The target is a GntR C-terminal domain-containing protein from Burkholderiales.

Target sequence: MHIEIDTFRQSIRHGDAAWRTRLQQAFDELAAVEQPVCAEHRLRWEHLNARFHEALIAAHASPWTLKVLRLLTRHGERYRRYAIGLVDSGRDVHAEHREIFELAMAGLEARAALALEAHIRATPDLLLRAQRDGMKVLPG

Starting binder: SDEELFKLHIKAPKQLRILSRRVYELNRKIEESADEGSAEIIEMAKDVDDMIEDAEETLEEIEALE

Here is the predicted structure of the unmutated complex.
Amino acid sequence: MHIEIDTFRQSIRHGDAAWRTRLQQAFDELAAVEQPVCAEHRLRWEHLNARFHEALIAAHASPWTLKVLRLLTRHGERYRRYAIGLVDSGRDVHAEHREIFELAMAGLEARAALALEAHIRATPDLLLRAQRDGMKVLPG
Amino acid sequence: SDEELFKLHIKAPKQLRILSRRVYELNRKIEESADEGSAEIIEMAKDVDDMIEDAEETLEEIEALE
């Protein structure tokens, strides 16, 4: 069980027009700074990335769920600083976020959840690979 | 030390996974209950709040050693 994914499924299931509007806004703001993600704007990207993940679950998140998500995000930001730059990873992070967003807006709960899960798992795998190869993490 | 930092990097994900499960359980209990103020729910929320504080301390220790 992964609390972010479960809460995301519940948000798609129960989300209303206000939720969809706020999710659209969070996606648009993030999209503007991740094509591509650059070191100059890394702190803004981290802020907007966190806001996007909060928006995904906002229709069902309890105060405790939000606190846990913030801890997960704070923990993950550290590891993202150690990772090789997103450009060199072979990942198109914007495409990942766009897929999650589009599936969520379409109400395709199971497919959206799989996309989010793959997205969440990709960052830890990138860090482990970069450390095995001895590559440096780009400054944020 | 590097050994301390490594131990904390092992500890933090485990804490967050357990915390996530307990928050899930708390949320489910609240949804199933007609009385959010029950002694059981209050006790569970208090335990979760304590676990959140513990996880925050672990992250602060990591930051202090980096």

All structures and binding effects here are computed estimates, untested by experiment.

## Round 1

Would you expect changing leucine 19 to phenylalanine and leucine 59 to aspartate to help this binder engage the target?

Prediction: No, it should hinder engagement, so the starting binder remains the working design. Phe19 keeps leucine's contact with target Val68 and adds Leu71. Asp59 forms salt bridges with target Arg74 and Arg78 but gives up packing against Leu71 and His75, a loss the charge pairs may not repay.

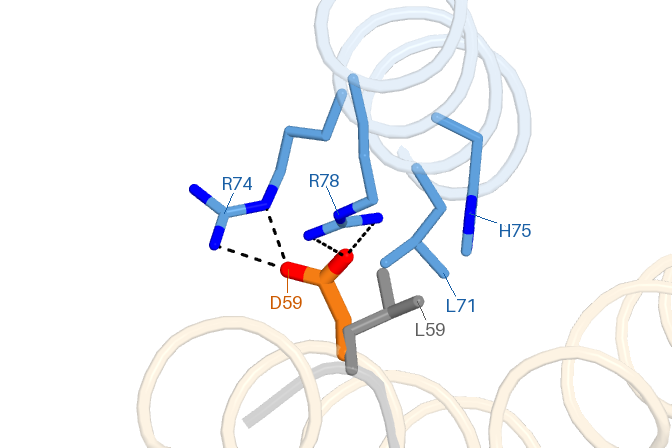
Leucine 59 to aspartate, with the old side chain gray, the new one orange, and target Leu71, Arg74, His75 and Arg78 blue. These views use one predicted model apiece and draw its polar contacts as dashes; only those that persist from model to model count as bonds in the text.

## Round 2

Is changing binder asparagine 27 to aspartate and isoleucine 52 to methionine likely to hurt the interaction?

Prediction: Yes, it likely hurts badly, and both are dropped. Asp27 retains hydrogen bonds to target Ser62 and Thr65, while Met52 extends packing from target Lys67 to Trp64 and Val68. However, binder Asp49 loses its hydrogen bond to target Trp64. That loss or the new charge could be responsible.

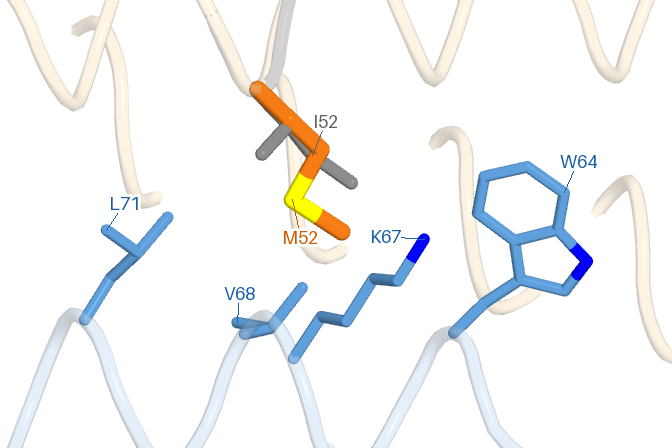
Isoleucine 52 to methionine near target Trp64, Lys67 and Val68, with the old binder overlaid on the new pose.

## Round 3

Does changing binder leucine 19 to phenylalanine alone affect binding?

Prediction: It seems to: modelled binding weakens sharply, so leucine stays. Leu19 rests against target Val68, whereas the variant cannot be placed reliably. The ring may fit poorly, though contacts do not explain the milder decline in round 1.

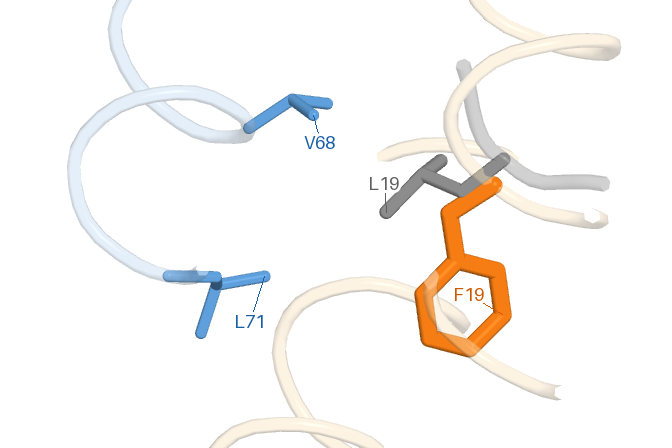
Leucine 19 to phenylalanine, with target Val68 and Leu71.

## Round 4

Does changing binder histidine 9 to glutamate leave binding better or worse than in the working design?

Prediction: Better, as modelled, and Glu9 is carried forward. His9 packs against and hydrogen-bonds to target Tyr79; Glu9 instead forms a salt bridge with target Arg78. A negative side chain probably suits this arginine-bearing patch.

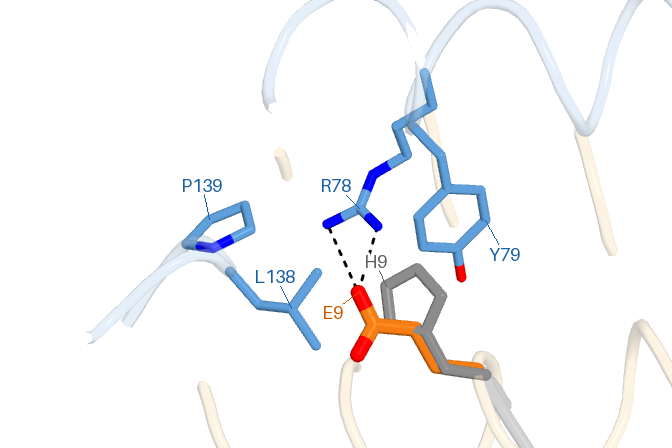
Histidine 9 to glutamate, with target Arg78 and Tyr79.

## Round 5

Will changing glutamate 9 to tyrosine and leucine 59 to valine let the binder engage more strongly?

Prediction: No, far weaker engagement is expected, and neither is kept. Tyr9 trades the salt bridge to target Arg78 for contacts with Tyr82, Leu138 and Pro139. The shorter Val59 reaches target Arg74 but no longer Leu71 or His75. Either loss could matter.

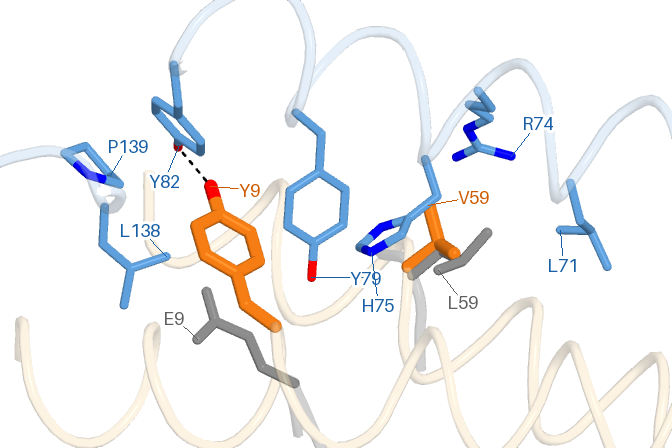
Glutamate 9 to tyrosine and leucine 59 to valine, with target Leu71, Arg74, His75 and Tyr82.

## Round 6

If we change glutamate 60 to aspartate, should we expect the binder to improve?

Prediction: No, expect no meaningful change; Glu60 stays. It only grazes target Arg74, while Asp60 forms a salt bridge there. Binder Glu63 already pairs with that arginine, so another partner may add little.

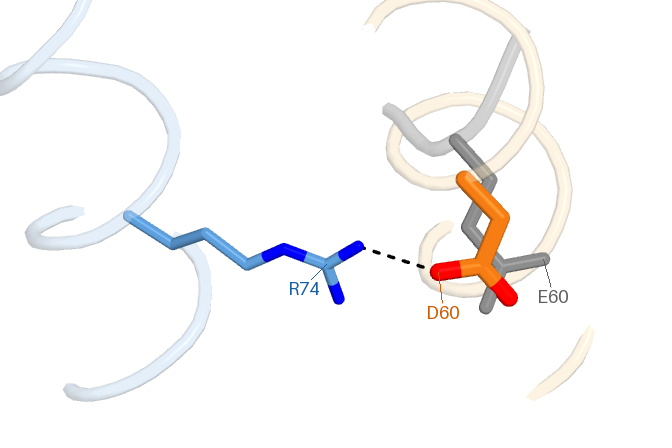
Glutamate 60 to aspartate, with target Arg74.

## Round 7

Would you expect changing serine 20 to glutamine and glutamate 66 to histidine to help this binder?

Prediction: Yes, it should help, and both join the working design. The longer Gln20 keeps serine's packing against target Ile3 and adds a hydrogen bond to its backbone. His66 exchanges salt bridges with target Arg78 and Arg81 for packing and hydrogen bonding with Tyr82, which binder Glu9 now also engages. Neither substitution can be credited alone.

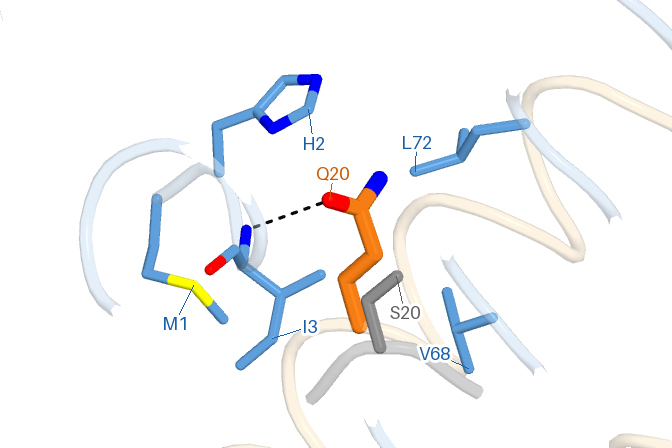
Serine 20 to glutamine, with target Met1, His2 and Ile3.

## Round 8

Could you tell me whether changing binder valine 48 to phenylalanine and leucine 59 to methionine is likely to hurt?

Prediction: Yes, it likely does, so both are discarded. Phe48 adds target Val68 to the existing Trp64 contact, and Met59 swaps target His75 for Leu71. Meanwhile binder Leu19 loses target Val68, suggesting that the larger ring may disturb neighbouring packing.

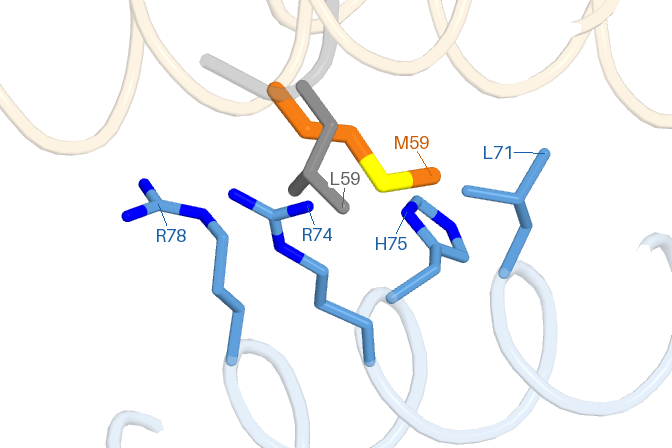
Leucine 59 to methionine, with target Leu71, Arg74 and His75.

## Round 9

Does changing binder glutamate 9 to isoleucine and alanine 12 to tyrosine affect binding?

Prediction: It seems to: computed binding weakens, and neither is adopted. Tyr12 lies against target His75, which alanine hardly reaches. Ile9 still touches target Tyr82 but cannot hydrogen-bond to it or pair with Arg78, plausibly outweighing the added packing.

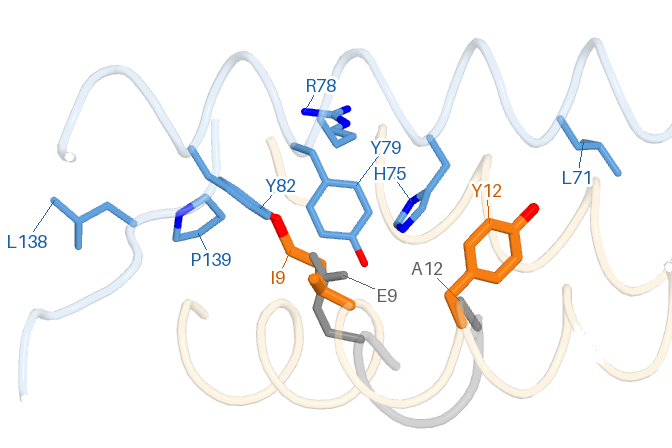
Glutamate 9 to isoleucine and alanine 12 to tyrosine, with target His75, Arg78 and Tyr82.

## Round 10

Does changing binder leucine 19 to isoleucine leave the working design better or worse?

Prediction: Much worse, so Leu19 remains. Both isomers contact target Val68, but binder Glu9 loses its packing against target Tyr82, and binder His66 its hydrogen bond there. Together with the phenylalanine results, this suggests that shape matters here as well as hydrophobicity.

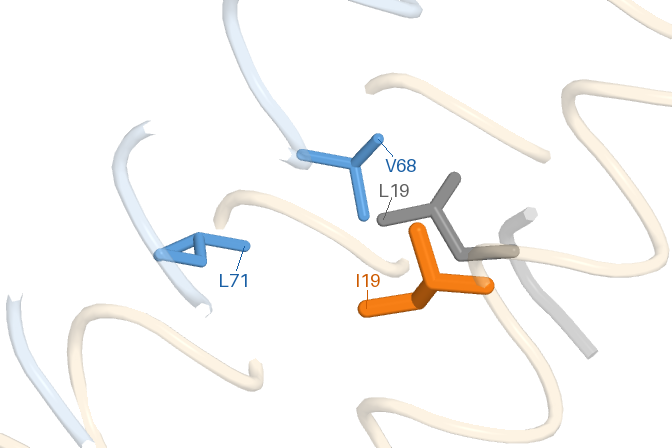
Leucine 19 to isoleucine, with target Val68 and Leu71.

## Round 11

Will changing glutamine 20 to valine and aspartate 49 to tryptophan let the binder engage more strongly?

Prediction: No, it should engage far less strongly; both are rejected. Gln20 hydrogen-bonds to the backbone of target Ile3, and Asp49 to target Trp64. Neither replacement is suited to preserving those bonds, but without a dependable model of the complex, the cause is uncertain.

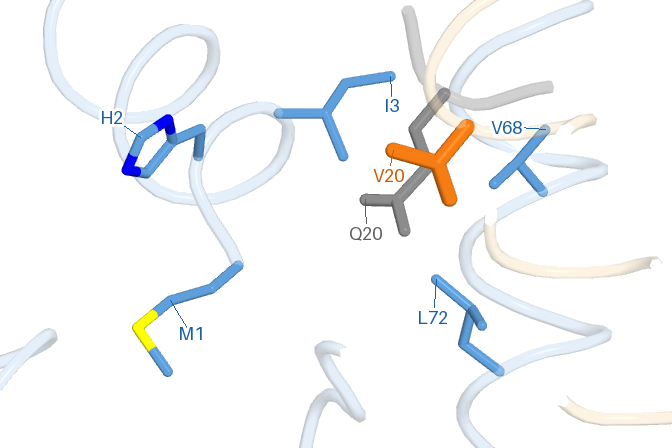
Glutamine 20 to valine, with target Met1, His2 and Ile3.

## Round 12

If we change tyrosine 24 to isoleucine, should we expect the binder to improve?

Prediction: No, expect a decline, so tyrosine stays. Tyr24 spans target Met1, Ile3 and Asp6, while Ile24 misses Asp6. Binder Glu9 also shifts from target Tyr82 to Tyr79. The ring's reach probably helps seat the binder against the start of the target chain.

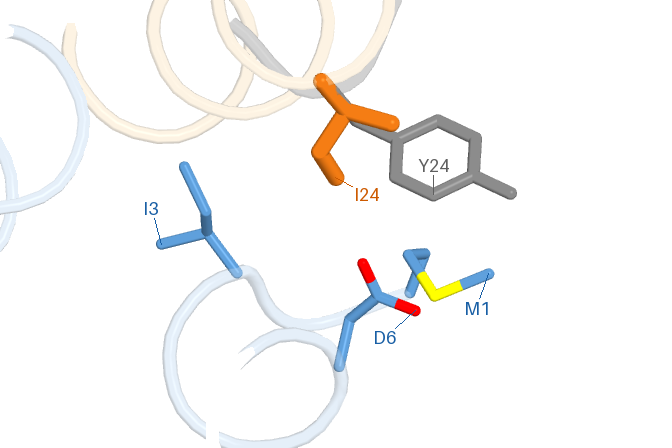
Tyrosine 24 to isoleucine, with target Met1, Ile3 and Asp6.

## Round 13

Would you expect changing valine 48 to leucine and isoleucine 62 to valine to help this binder?

Prediction: No, it should hinder engagement, and neither is retained. Leu48 still meets target Trp64, and Val62 target Arg78, so their own contacts do not explain the result. Elsewhere, binder Leu5 and Glu9 lose target Pro139 and Tyr82, respectively.

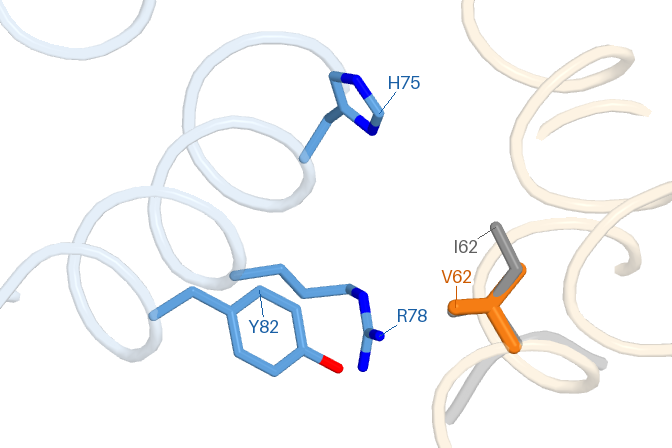
Isoleucine 62 to valine, with target His75, Arg78 and Tyr82.

## Round 14

Is changing binder glutamate 9 to asparagine and alanine 45 to valine likely to hurt the interaction?

Prediction: Yes, it likely hurts, and the working design stands. Val45 touches target Trp64, as alanine does. Neutral Asn9 replaces the salt bridge to target Arg78 with a hydrogen bond and loses Tyr82. That may be the cost, though extra bulk at binder position 45 could contribute.

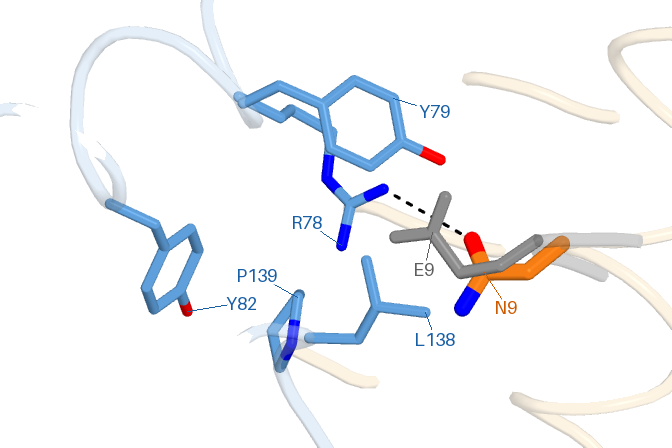
Glutamate 9 to asparagine, with target Arg78, Tyr79 and Tyr82.

## Round 15

Does changing binder alanine 12 to glutamine and leucine 16 to phenylalanine affect binding?

Prediction: It seems to: predicted binding falls steeply, and both are dropped. Ala12 only brushes target His75, while Leu16 nestles among target Leu71, Leu72 and His75. Larger side chains might crowd this patch, but the variant's placement is too uncertain to tell.

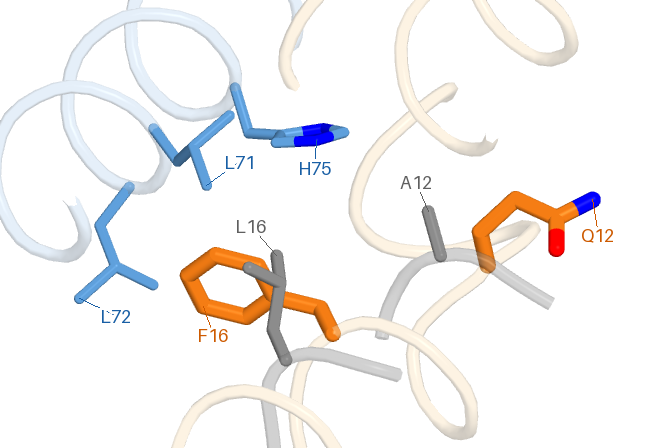
Alanine 12 to glutamine and leucine 16 to phenylalanine, overlaid on the working design's pose beside target Leu71, Leu72 and His75.

## Round 16

Does changing binder glutamate 9 to histidine and glutamine 20 to threonine leave the working design better or worse?

Prediction: Far worse, so neither is kept. His9 has no stable partner, whereas Glu9 engages target Arg78 and Tyr82. The shorter Thr20 touches target Ile3 without the backbone hydrogen bond. Both polar losses may contribute.

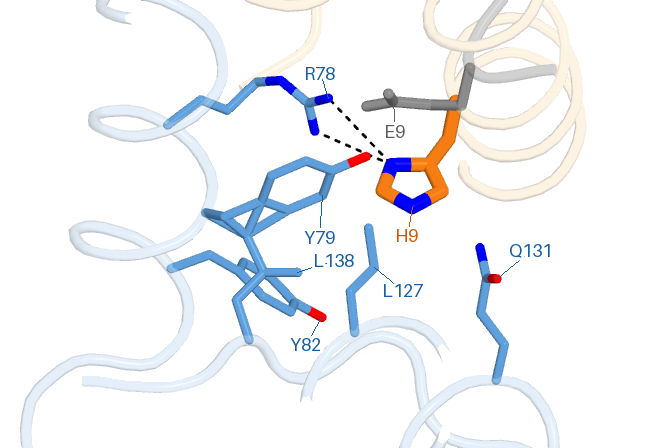
Glutamate 9 to histidine, with target Arg78, Tyr79 and Tyr82.

## What does this target want from a binder?

The best design comes from round 7 and is predicted to bind far better than the start. It carries histidine 9 to glutamate, serine 20 to glutamine and glutamate 66 to histidine.

Final binder: SDEELFKLEIKAPKQLRILQRRVYELNRKIEESADEGSAEIIEMAKDVDDMIEDAEETLEEIEALH

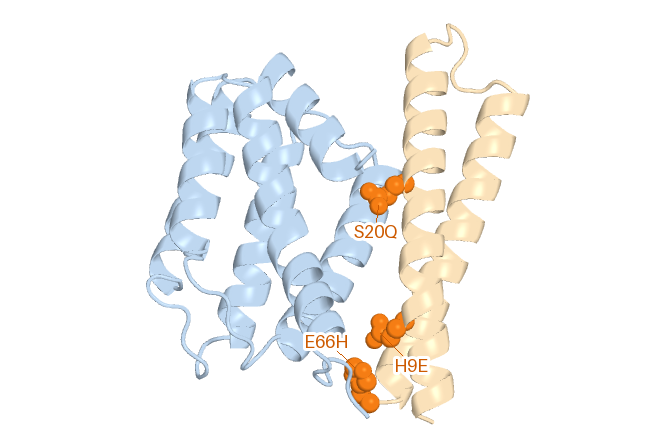
The final complex, with the target pale blue, the binder pale orange and the substituted side chains as orange spheres.

The predictions favor a closely fitted hydrophobic centre: binder Leu16 and Leu19 against target Val68, Leu71 and Leu72, binder Leu59 beside target Arg74 and His75, and binder Val23, Leu26, Ile30, Ala45 and Val48 around target Trp64.

Around that centre, they favor glutamate at binder position 9 for target Arg78, tyrosine at 24 for the target's first residues and, as a pair, glutamine at 20 and histidine at 66 for hydrogen bonds to target Ile3 and Tyr82. The best model also keeps hydrogen bonds from binder Asn27 to target Ser62 and Thr65, and from binder Asp49 to target Trp64.

They disfavor reshaping binder Leu19 or shortening Tyr24. Paired substitutions also caution, less conclusively, against removing the charge at binder position 9, replacing Leu59, or enlarging positions 16, 45 and 48. An added contact does not by itself mean better predicted binding.